# Nanobody variants against a Micromonospora DUF4326 protein

A phenylalanine on a surface loop stands at the centre of this site on the DUF4326 domain-containing protein from Micromonospora. Around it lie leucine, tyrosine and tryptophan side chains and several arginines.

Target sequence: MSGSEPVVGDFAAGEGRRRRVRVQGDLYHPVVPPGAVYVGRQGFGLRRSPWANPFSLRKHDRAEALRLYRQWLVGQPALVDRARRELTGKQLACWCRVEDACHADVLAEIIG

Starting nanobody (VHH): DVQLVESGGGLVQPGGSLRLSCAASGRTDSIPLMGWFRQAPGKEREFIGAINWASGSTYYALSEKGRFTISRDNSKNTLYLQMNSLRPEDTAVYYCAALVADTSDIYDFDMYWGQGTLVTVSS

Modelled complex:
């Protein structure tokens, strides 16, 4: 049993990036992991989330897109309140690689 | 920054065929994927299939049964949907869609939609 230490949730609690998971599959046949809610843009197999980042990396560098996303999100208290109701206890799924900073990290930070 | 215009819809009898076209304009150099969806009355929009624009490789929804063929003409920036052996249940508004992204980061994409073209399969 020495190799099966459980991941203690209290060490993972409150860390925004660990709340994020990557969508599995491919753009044609996406799979949102169980216990997660998709928070990205409209694709071929996923509907646009209300919390999708409107600031495209085609138009902004990553740091700027995330700064703008934070401004955009905090300026919408009703949208934040909705996120707290619907996303509490859920992982946040998007297409970003785990090592990249992502709007889902900002969303997790803001909703607590 | 991408505009899509579908055409070719209309009334067709069961067993008939129809070819839909989708002309893309604007910033089309950033379109790695284009595809077709449909929405029947009272139903959710349903994926039909897509094409990798550069390679021409096609991908069809798992429920698709081989009556529909997707193709493109890069020189005209036009996507096609050939529909054969049409049935009344194929009656729907058919939508062209383009996924727009930089080739180096396909995961930061925008999706553009056409206005739709109505296909009615009825006697």
């Amino acid at each position: 049993m020495s190799g099966s230490e459980p991941v203690v949730g209290d060490f993972a609690a409150g860390e925004g990036r660990r709340r994020r998971v990557r969508v599995q599959g491919d753009l044609y046949h996406p799979v949102v992991p169980p216990g997660a809610v998709y928070v990205g843009r409209q694709g071929f197999g996923l509907r646009r989330s209300p919390w999708a980042n409107p600031f495209s990396l085609r138009k902004h560098d990553r740091a700027e897109a995330l700064r703008l996303y934070r401004q955009w999100l905090v300026g919408q208290p009703a949208l934040v309140d909705r996120a707290r109701r619907e996303l509490t206890g859920k992982q946040l799924a998007c297409w970003c690689r785990v090592e990249d900073a992502c709007h889902a990290d900002v969303l997790a930070e803001i909703i607590g | 920054d991408v505009q899509l215009v579908e055409s070719g819809g209309g009334l067709v009898q069961p067993g008939g065929s129809l070819r839909l076209s989708c002309a893309a304009s604007g910033r089309t150099d950033s379109i790695p994927l284009m595809g077709w969806f449909r929405q029947a009355p009272g139903k959710e929009r349903e994926f039909i299939g897509a094409i990798n624009w550069a390679s021409g490789s096609t991908y069809y929804a798992l429920s698709e049964k081989g009556r529909f063929t997707i193709s493109r003409d890069n020189s005209k920036n036009t996507l096609y949907l050939q529909m054969n052996s049409l049935r009344p249940e194929d009656t729907a508004v058919y939508y062209c869609a383009a996924l727009v992204a930089d080739t180096s980061d396909i995961y930061d994409f925008d999706m553009y939609w056409g206005q739709g073209t109505l296909v009615t399969v009825s006697s």

Nothing here is measured: structures and binding effects alike are model predictions. Residues are numbered sequentially along each chain, without an antibody scheme.

At the start, target Phe44 is surrounded by binder Leu33, Phe37, Phe47, Ala50, Leu99 and Met111. In CDR3, Tyr107 and Phe109 meet target Trp95, while Asp105, Asp108 and Asp110 pair with target arginines. Each variant is made from, and compared with, the best design so far, called the incumbent.

## CDR3 and the pocket around target Phe44

D108M/F109S scores below the starting design. Binder Asp108 originally forms a salt bridge with target Arg41 and hydrogen bonds to the backbone of target Leu57 and Arg58. Binder Phe109 lies against target Leu27, Trp95 and the stretch from Arg41 to Gly43. The variant cannot be placed reliably, and either the lost charge or the lost ring could be responsible.

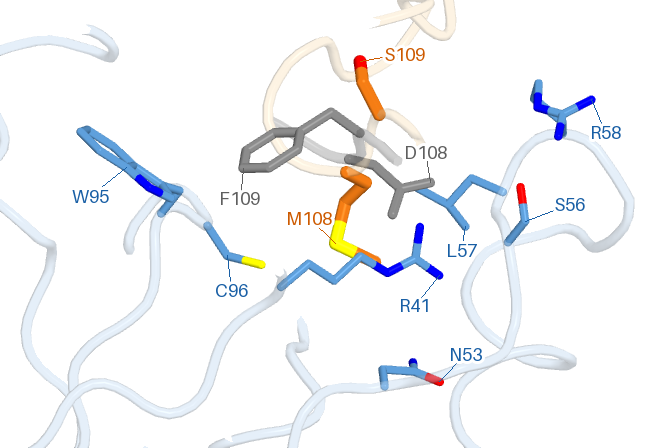
D108M/F109S, with old side chains in gray, new ones in orange and target residues, including Arg41, Leu57, Arg58 and Trp95, in blue. Throughout, dashed lines are the polar contacts of just the one model drawn; some don't hold up in repeat predictions, and the text doesn't count them.

A50I/A101W is predicted to bind more weakly. Binder Ala50 in CDR2 touches target Phe44, and Ala101 in CDR3 grazes target Arg58. Both replacements are bulkier and may crowd the interface, but there is no dependable model of the complex to show it.

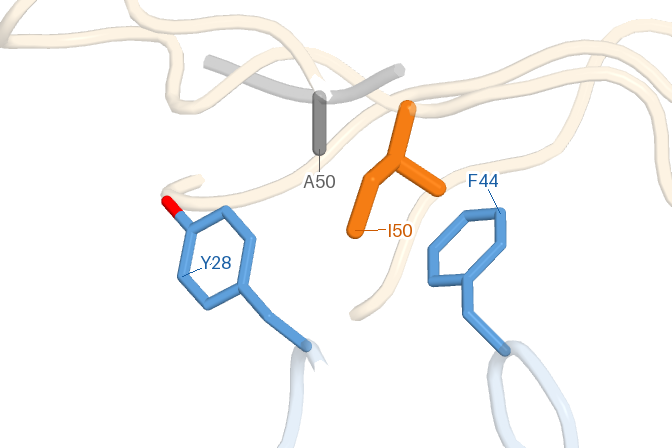
A50I beside target Tyr28 and Phe44.

With L99P, predicted binding is essentially unchanged. Leucine at this CDR3 position reaches target Leu27 and Phe44, whereas proline keeps only Phe44. Some other CDR3 contacts lapse, perhaps offset by new framework contacts with target Gln42 and Gly43. The incumbent keeps Leu99.

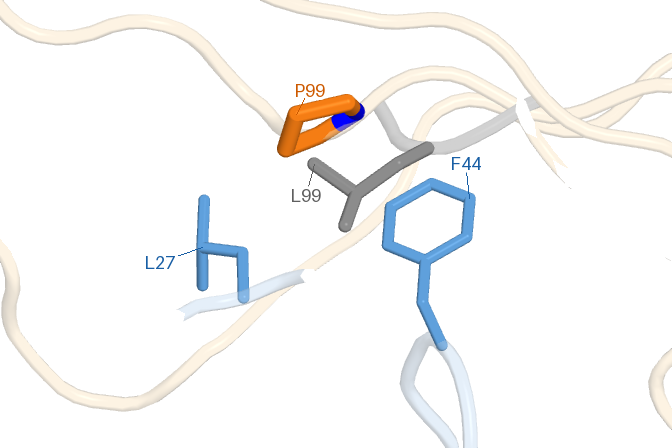
L99P with target Leu27 and Phe44.

Y107I is inferior by the score. Binder Tyr107 rests against target Trp95, and the isoleucine variant has no trustworthy binding geometry. A short, branched side chain may be a poor substitute for a broad ring against tryptophan.

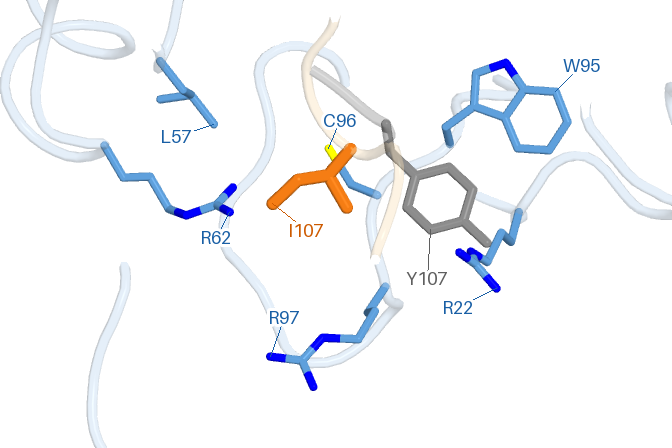
Y107I amid target residues including Trp95, Cys96 and Arg97.

## CDR1 and target Leu27

R27K scores level with the starting design and is not kept. Neither arginine nor lysine holds a lasting target contact from this CDR1 position, and the exchange preserves the charge.

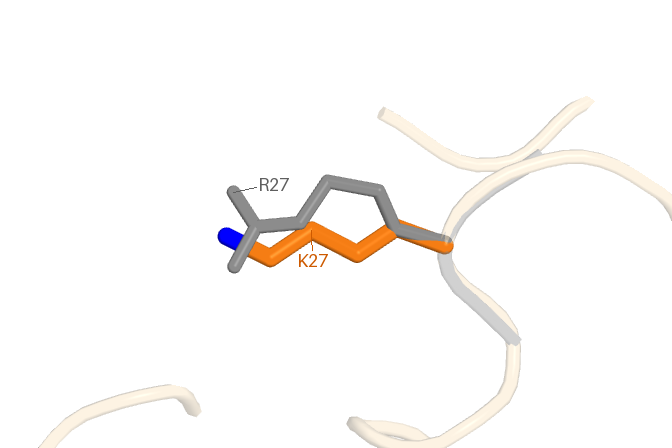
R27K, with the old binder overlaid on the new pose and no target residue near enough to draw.

P32I is expected to enhance affinity greatly, and it becomes the incumbent. Binder Pro32 has no consistent partner, but Ile32 reaches target Leu27. Elsewhere, binder Arg27 settles against target Arg58, and binder Asp102 gains a salt bridge to target Arg41 and a hydrogen bond to target Ser56. The bridges from binder Asp108 to target Arg41 and binder Asp110 to target Arg58 are lost. The benefit plausibly combines a hydrophobic contact with a resettling of the loops once the rigid proline is gone.

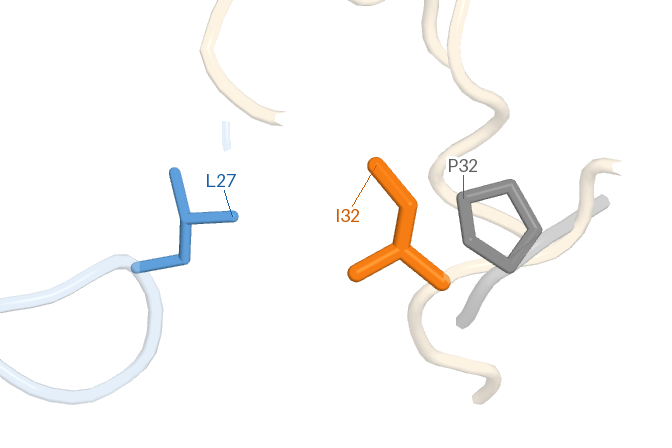
P32I next to target Leu27.

## Binder positions facing target Phe44

G35R/L99K scores far below the new incumbent. Binder Gly35 just brushes target Phe44, and Leu99 lies against target Leu27 and Phe44. No reliable complex emerges with the replacements, which would bring long, positively charged side chains into a nonpolar pocket.

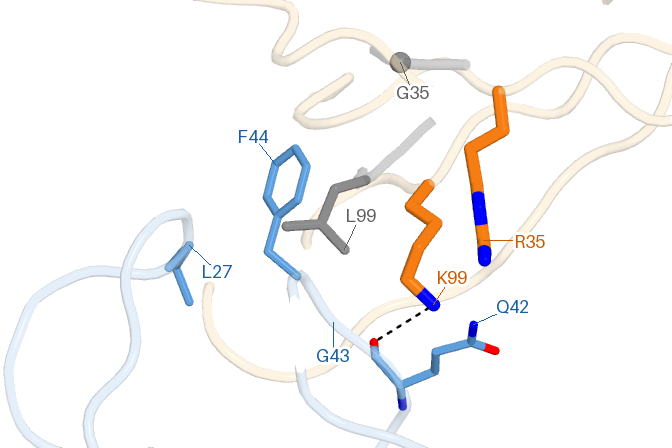
G35R/L99K with target Leu27, Gln42, Gly43 and Phe44.

For G35N/Y112R, predicted binding is sharply reduced. Binder Tyr112 has no persistent target contact, so suspicion falls on the polar asparagine beside target Phe44. The variant's placement is uncertain, however, and the two effects are not separated.

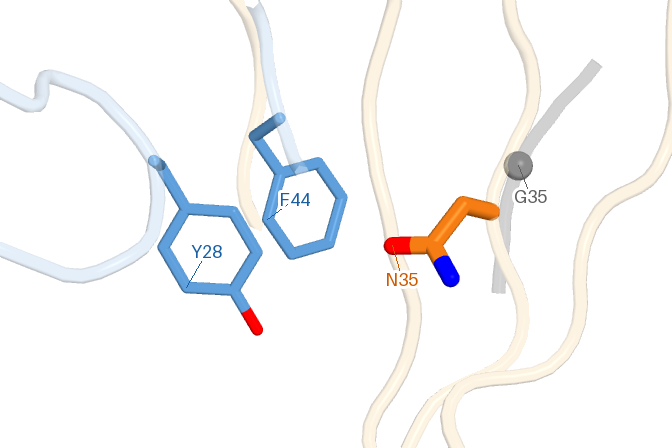
G35N near target Tyr28 and Phe44.

L33W/G35D is predicted to bind much more weakly. In the incumbent, binder Leu33 touches target Tyr28 and Phe44, while the variant yields no credible arrangement. Tryptophan may overfill that space, and aspartate would be costly to bury beside a phenyl ring.

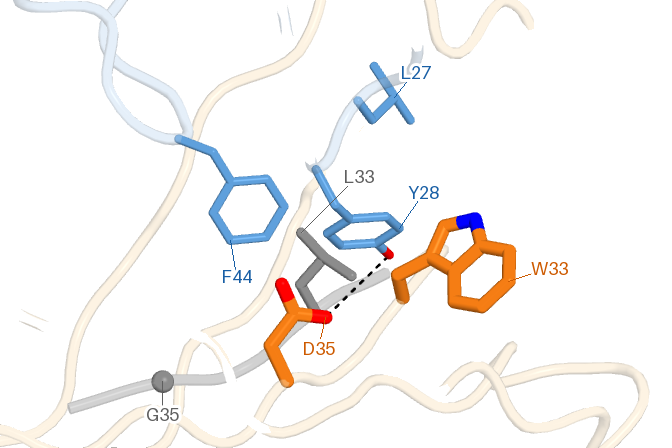
L33W/G35D with target Leu27, Tyr28 and Phe44.

G35V, made alone, is far inferior by the score. The glycine's light touch on target Phe44 again gives way to an unresolved complex. Since even a modest nonpolar side chain fares badly, the likely requirement is empty space, or a backbone shape that glycine permits. Either would also fit the arginine, asparagine and aspartate variants.

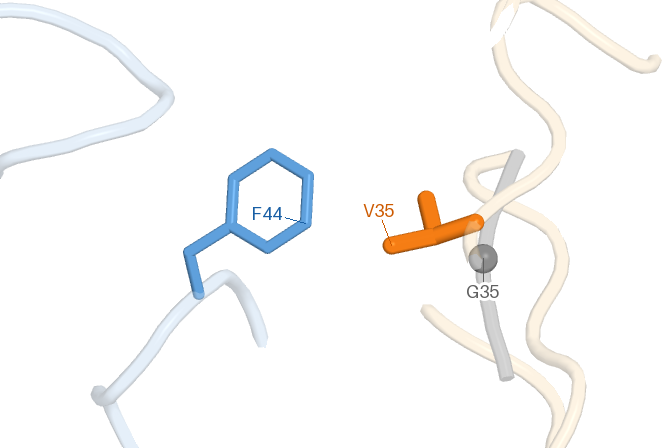
G35V beside target Phe44.

## CDR1 and the base of CDR3

R27N/Y112V is expected to reduce affinity. Binder Arg27 lies against target Arg58 despite their like charges, and Asn27 loses that contact. Binder position 112 makes no regular contact with either side chain. The bridge from binder Asp102 to target Arg41 also goes, as Asp108 resumes that pairing. Arginine's reach may be useful here, though an indirect effect of Y112V remains possible.

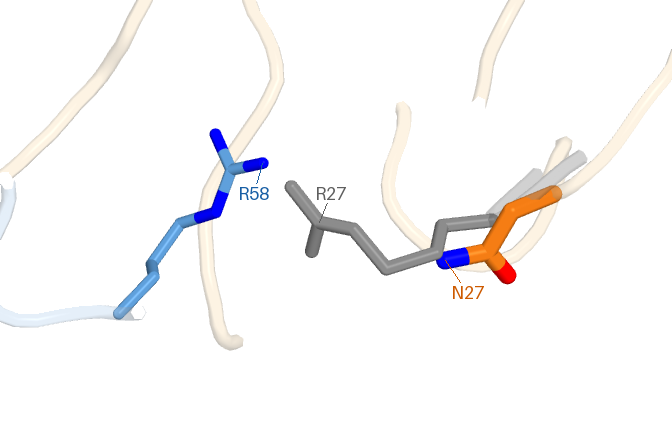
R27N with target Arg58.

A98V leaves predicted binding about the same and is not carried forward. Alanine and valine both merely skim target Phe44, so the added methyl groups appear to have little effect on the interface.

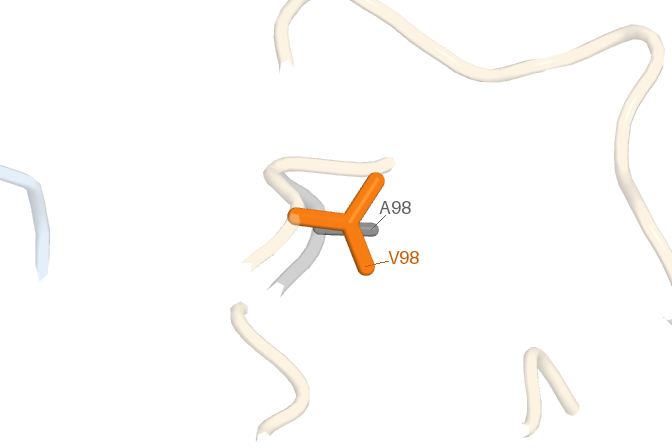
A98V, with no target residue close enough to be shown.

L33I scores on a par with the incumbent. Isoleucine keeps the leucine's contacts with target Tyr28 and Phe44 and adds target Leu27, without evident benefit. Binder Leu33 stays.

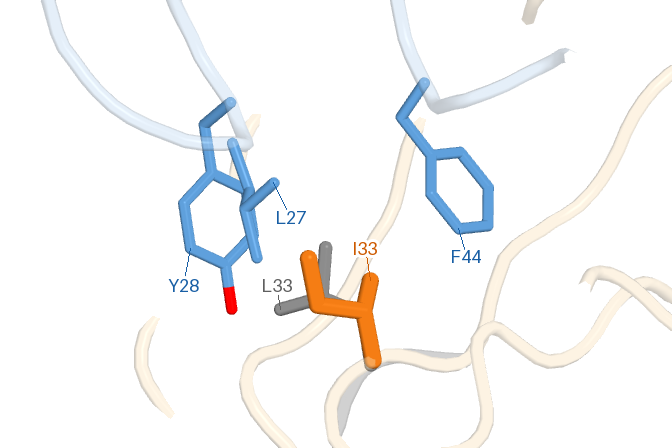
L33I among target Leu27, Tyr28 and Phe44.

D29F scores below the incumbent. Neither residue at this CDR1 position engages the target steadily, so direct contacts do not explain the result. The effect may be indirect: binder Arg27 leaves target Arg58, and binder Asp102 loses its bonds to target Arg41 and Ser56, while Asp108 and Asp110 in CDR3 regain their starting salt bridges.

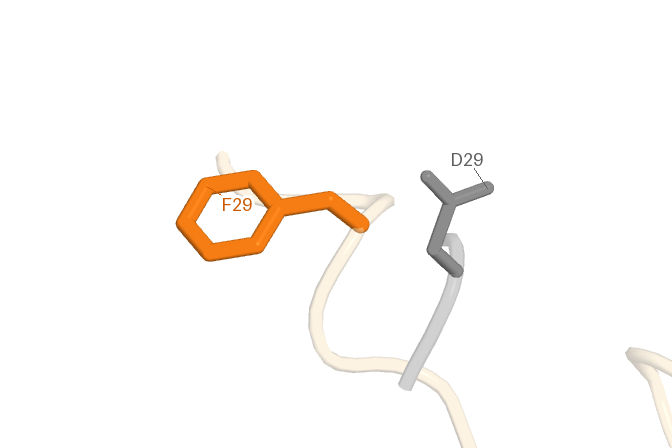
D29F, with no target residue within drawing range.

## The CDR loops along target Arg41, Leu27 and Trp95

With D108L, predicted binding is reduced. In the incumbent, binder Asp108 touches target Leu57 and forms a salt bridge with target Arg62. Leucine retains only the Leu57 contact, which suggests that the negative charge is what suits this arginine-rich edge.

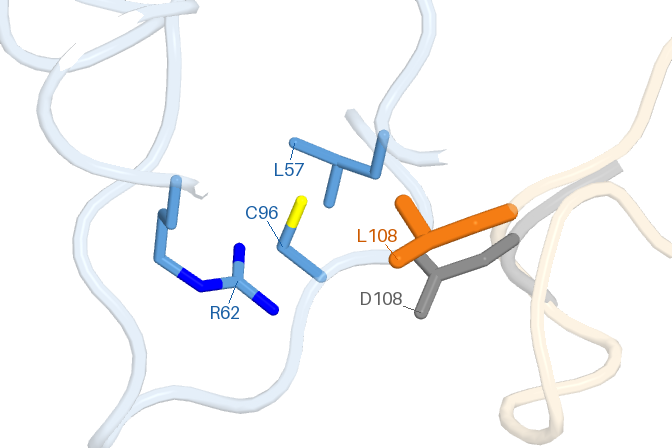
D108L with target Leu57, Arg62 and Cys96.

L33A/D110F is predicted to bind much more tightly, and both changes join P32I in the incumbent. Binder Ala33 still touches target Tyr28 and Phe44. Binder Phe110 trades the aspartate's salt bridge with target Arg41 for close contact with that arginine and target Ser56, while framework Tyr60 and Leu62 gain contacts with target His29. An aromatic ring can sit favorably against arginine, and a smaller residue at 33 may let the binder seat differently. Neither change is tested alone, so the gain belongs to the pair.

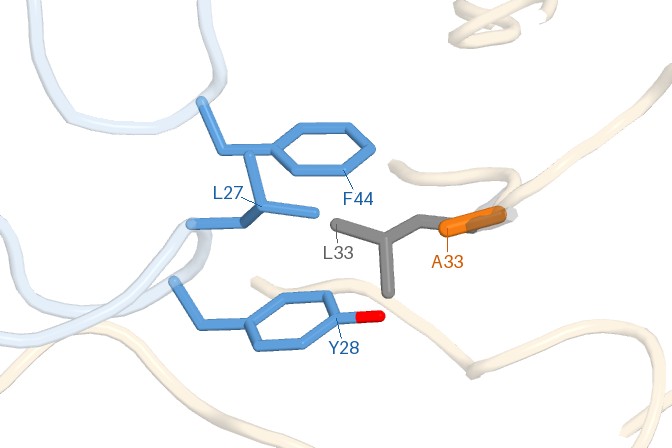
L33A facing target Leu27, Tyr28 and Phe44.

I32V is inferior to this incumbent by the score. Binder Ile32 now only grazes target Leu27, and the shorter valine has no stable contact. Binder Leu99 also parts from target Leu27, binder Arg27 from target Arg58, and binder Asp102 loses its bridge to target Arg41. Isoleucine's extra carbon seems to help hold this arrangement, so removing proline is probably only part of its value.

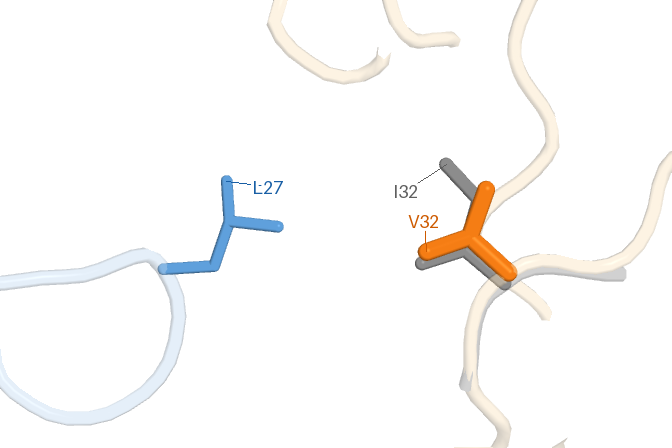
I32V near target Leu27.

Y107F is expected to reduce affinity substantially. Binder Tyr107 lies against target Leu27 and Trp95, whereas phenylalanine makes only glancing contact with target Arg62 and Cys96. Binder Phe109 also loses its packing with target Arg41 and Gly43. The hydroxyl may help position the ring, although no specific hydrogen bond accounts for so large an effect.

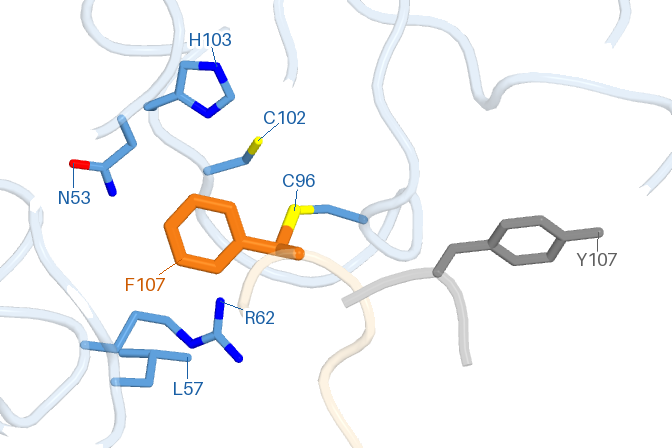
Y107F, with the old binder overlaid on the new pose, near target residues including Leu57, Arg62 and Cys96.

## The whole interface

The best design overall carries P32I/L33A/D110F. It scores far above the start, and its interface is modelled with confidence.

Final sequence: DVQLVESGGGLVQPGGSLRLSCAASGRTDSIIAMGWFRQAPGKEREFIGAINWASGSTYYALSEKGRFTISRDNSKNTLYLQMNSLRPEDTAVYYCAALVADTSDIYDFFMYWGQGTLVTVSS

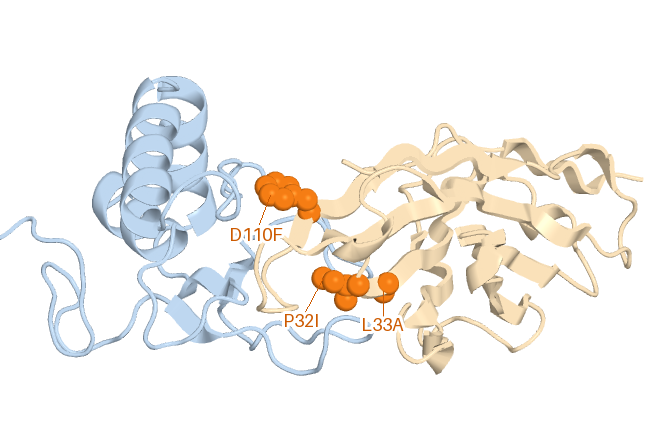
The final complex, with the target in pale blue, the binder in pale orange and side chains that differ from the start as orange spheres.

The predictions favor a nonpolar pocket around target Phe44, lined by binder Ala33, Phe37, Phe47, Ala50, Leu99 and Met111, with glycine at 35. There is some latitude, since proline at 99, valine at 98 and small or medium aliphatic residues at 33 are tolerated. Near target Leu27, isoleucine is preferred at binder position 32.

In CDR3, they favor tyrosine at 107 and phenylalanine at 109 against target Leu27 and Trp95. The surface around target Arg41 suits a mix of acids and rings: binder Asp102 and Asp108, plus Phe110 as tested with Ala33.

They weigh against any of the tested side chains at binder position 35, added bulk at 50 and 101 together, replacing Tyr107, and removing the charge at 108. Changes at the edge of CDR1 also call for care, because variants there that lose the bridge from binder Asp102 to target Arg41 are consistently predicted to bind more weakly.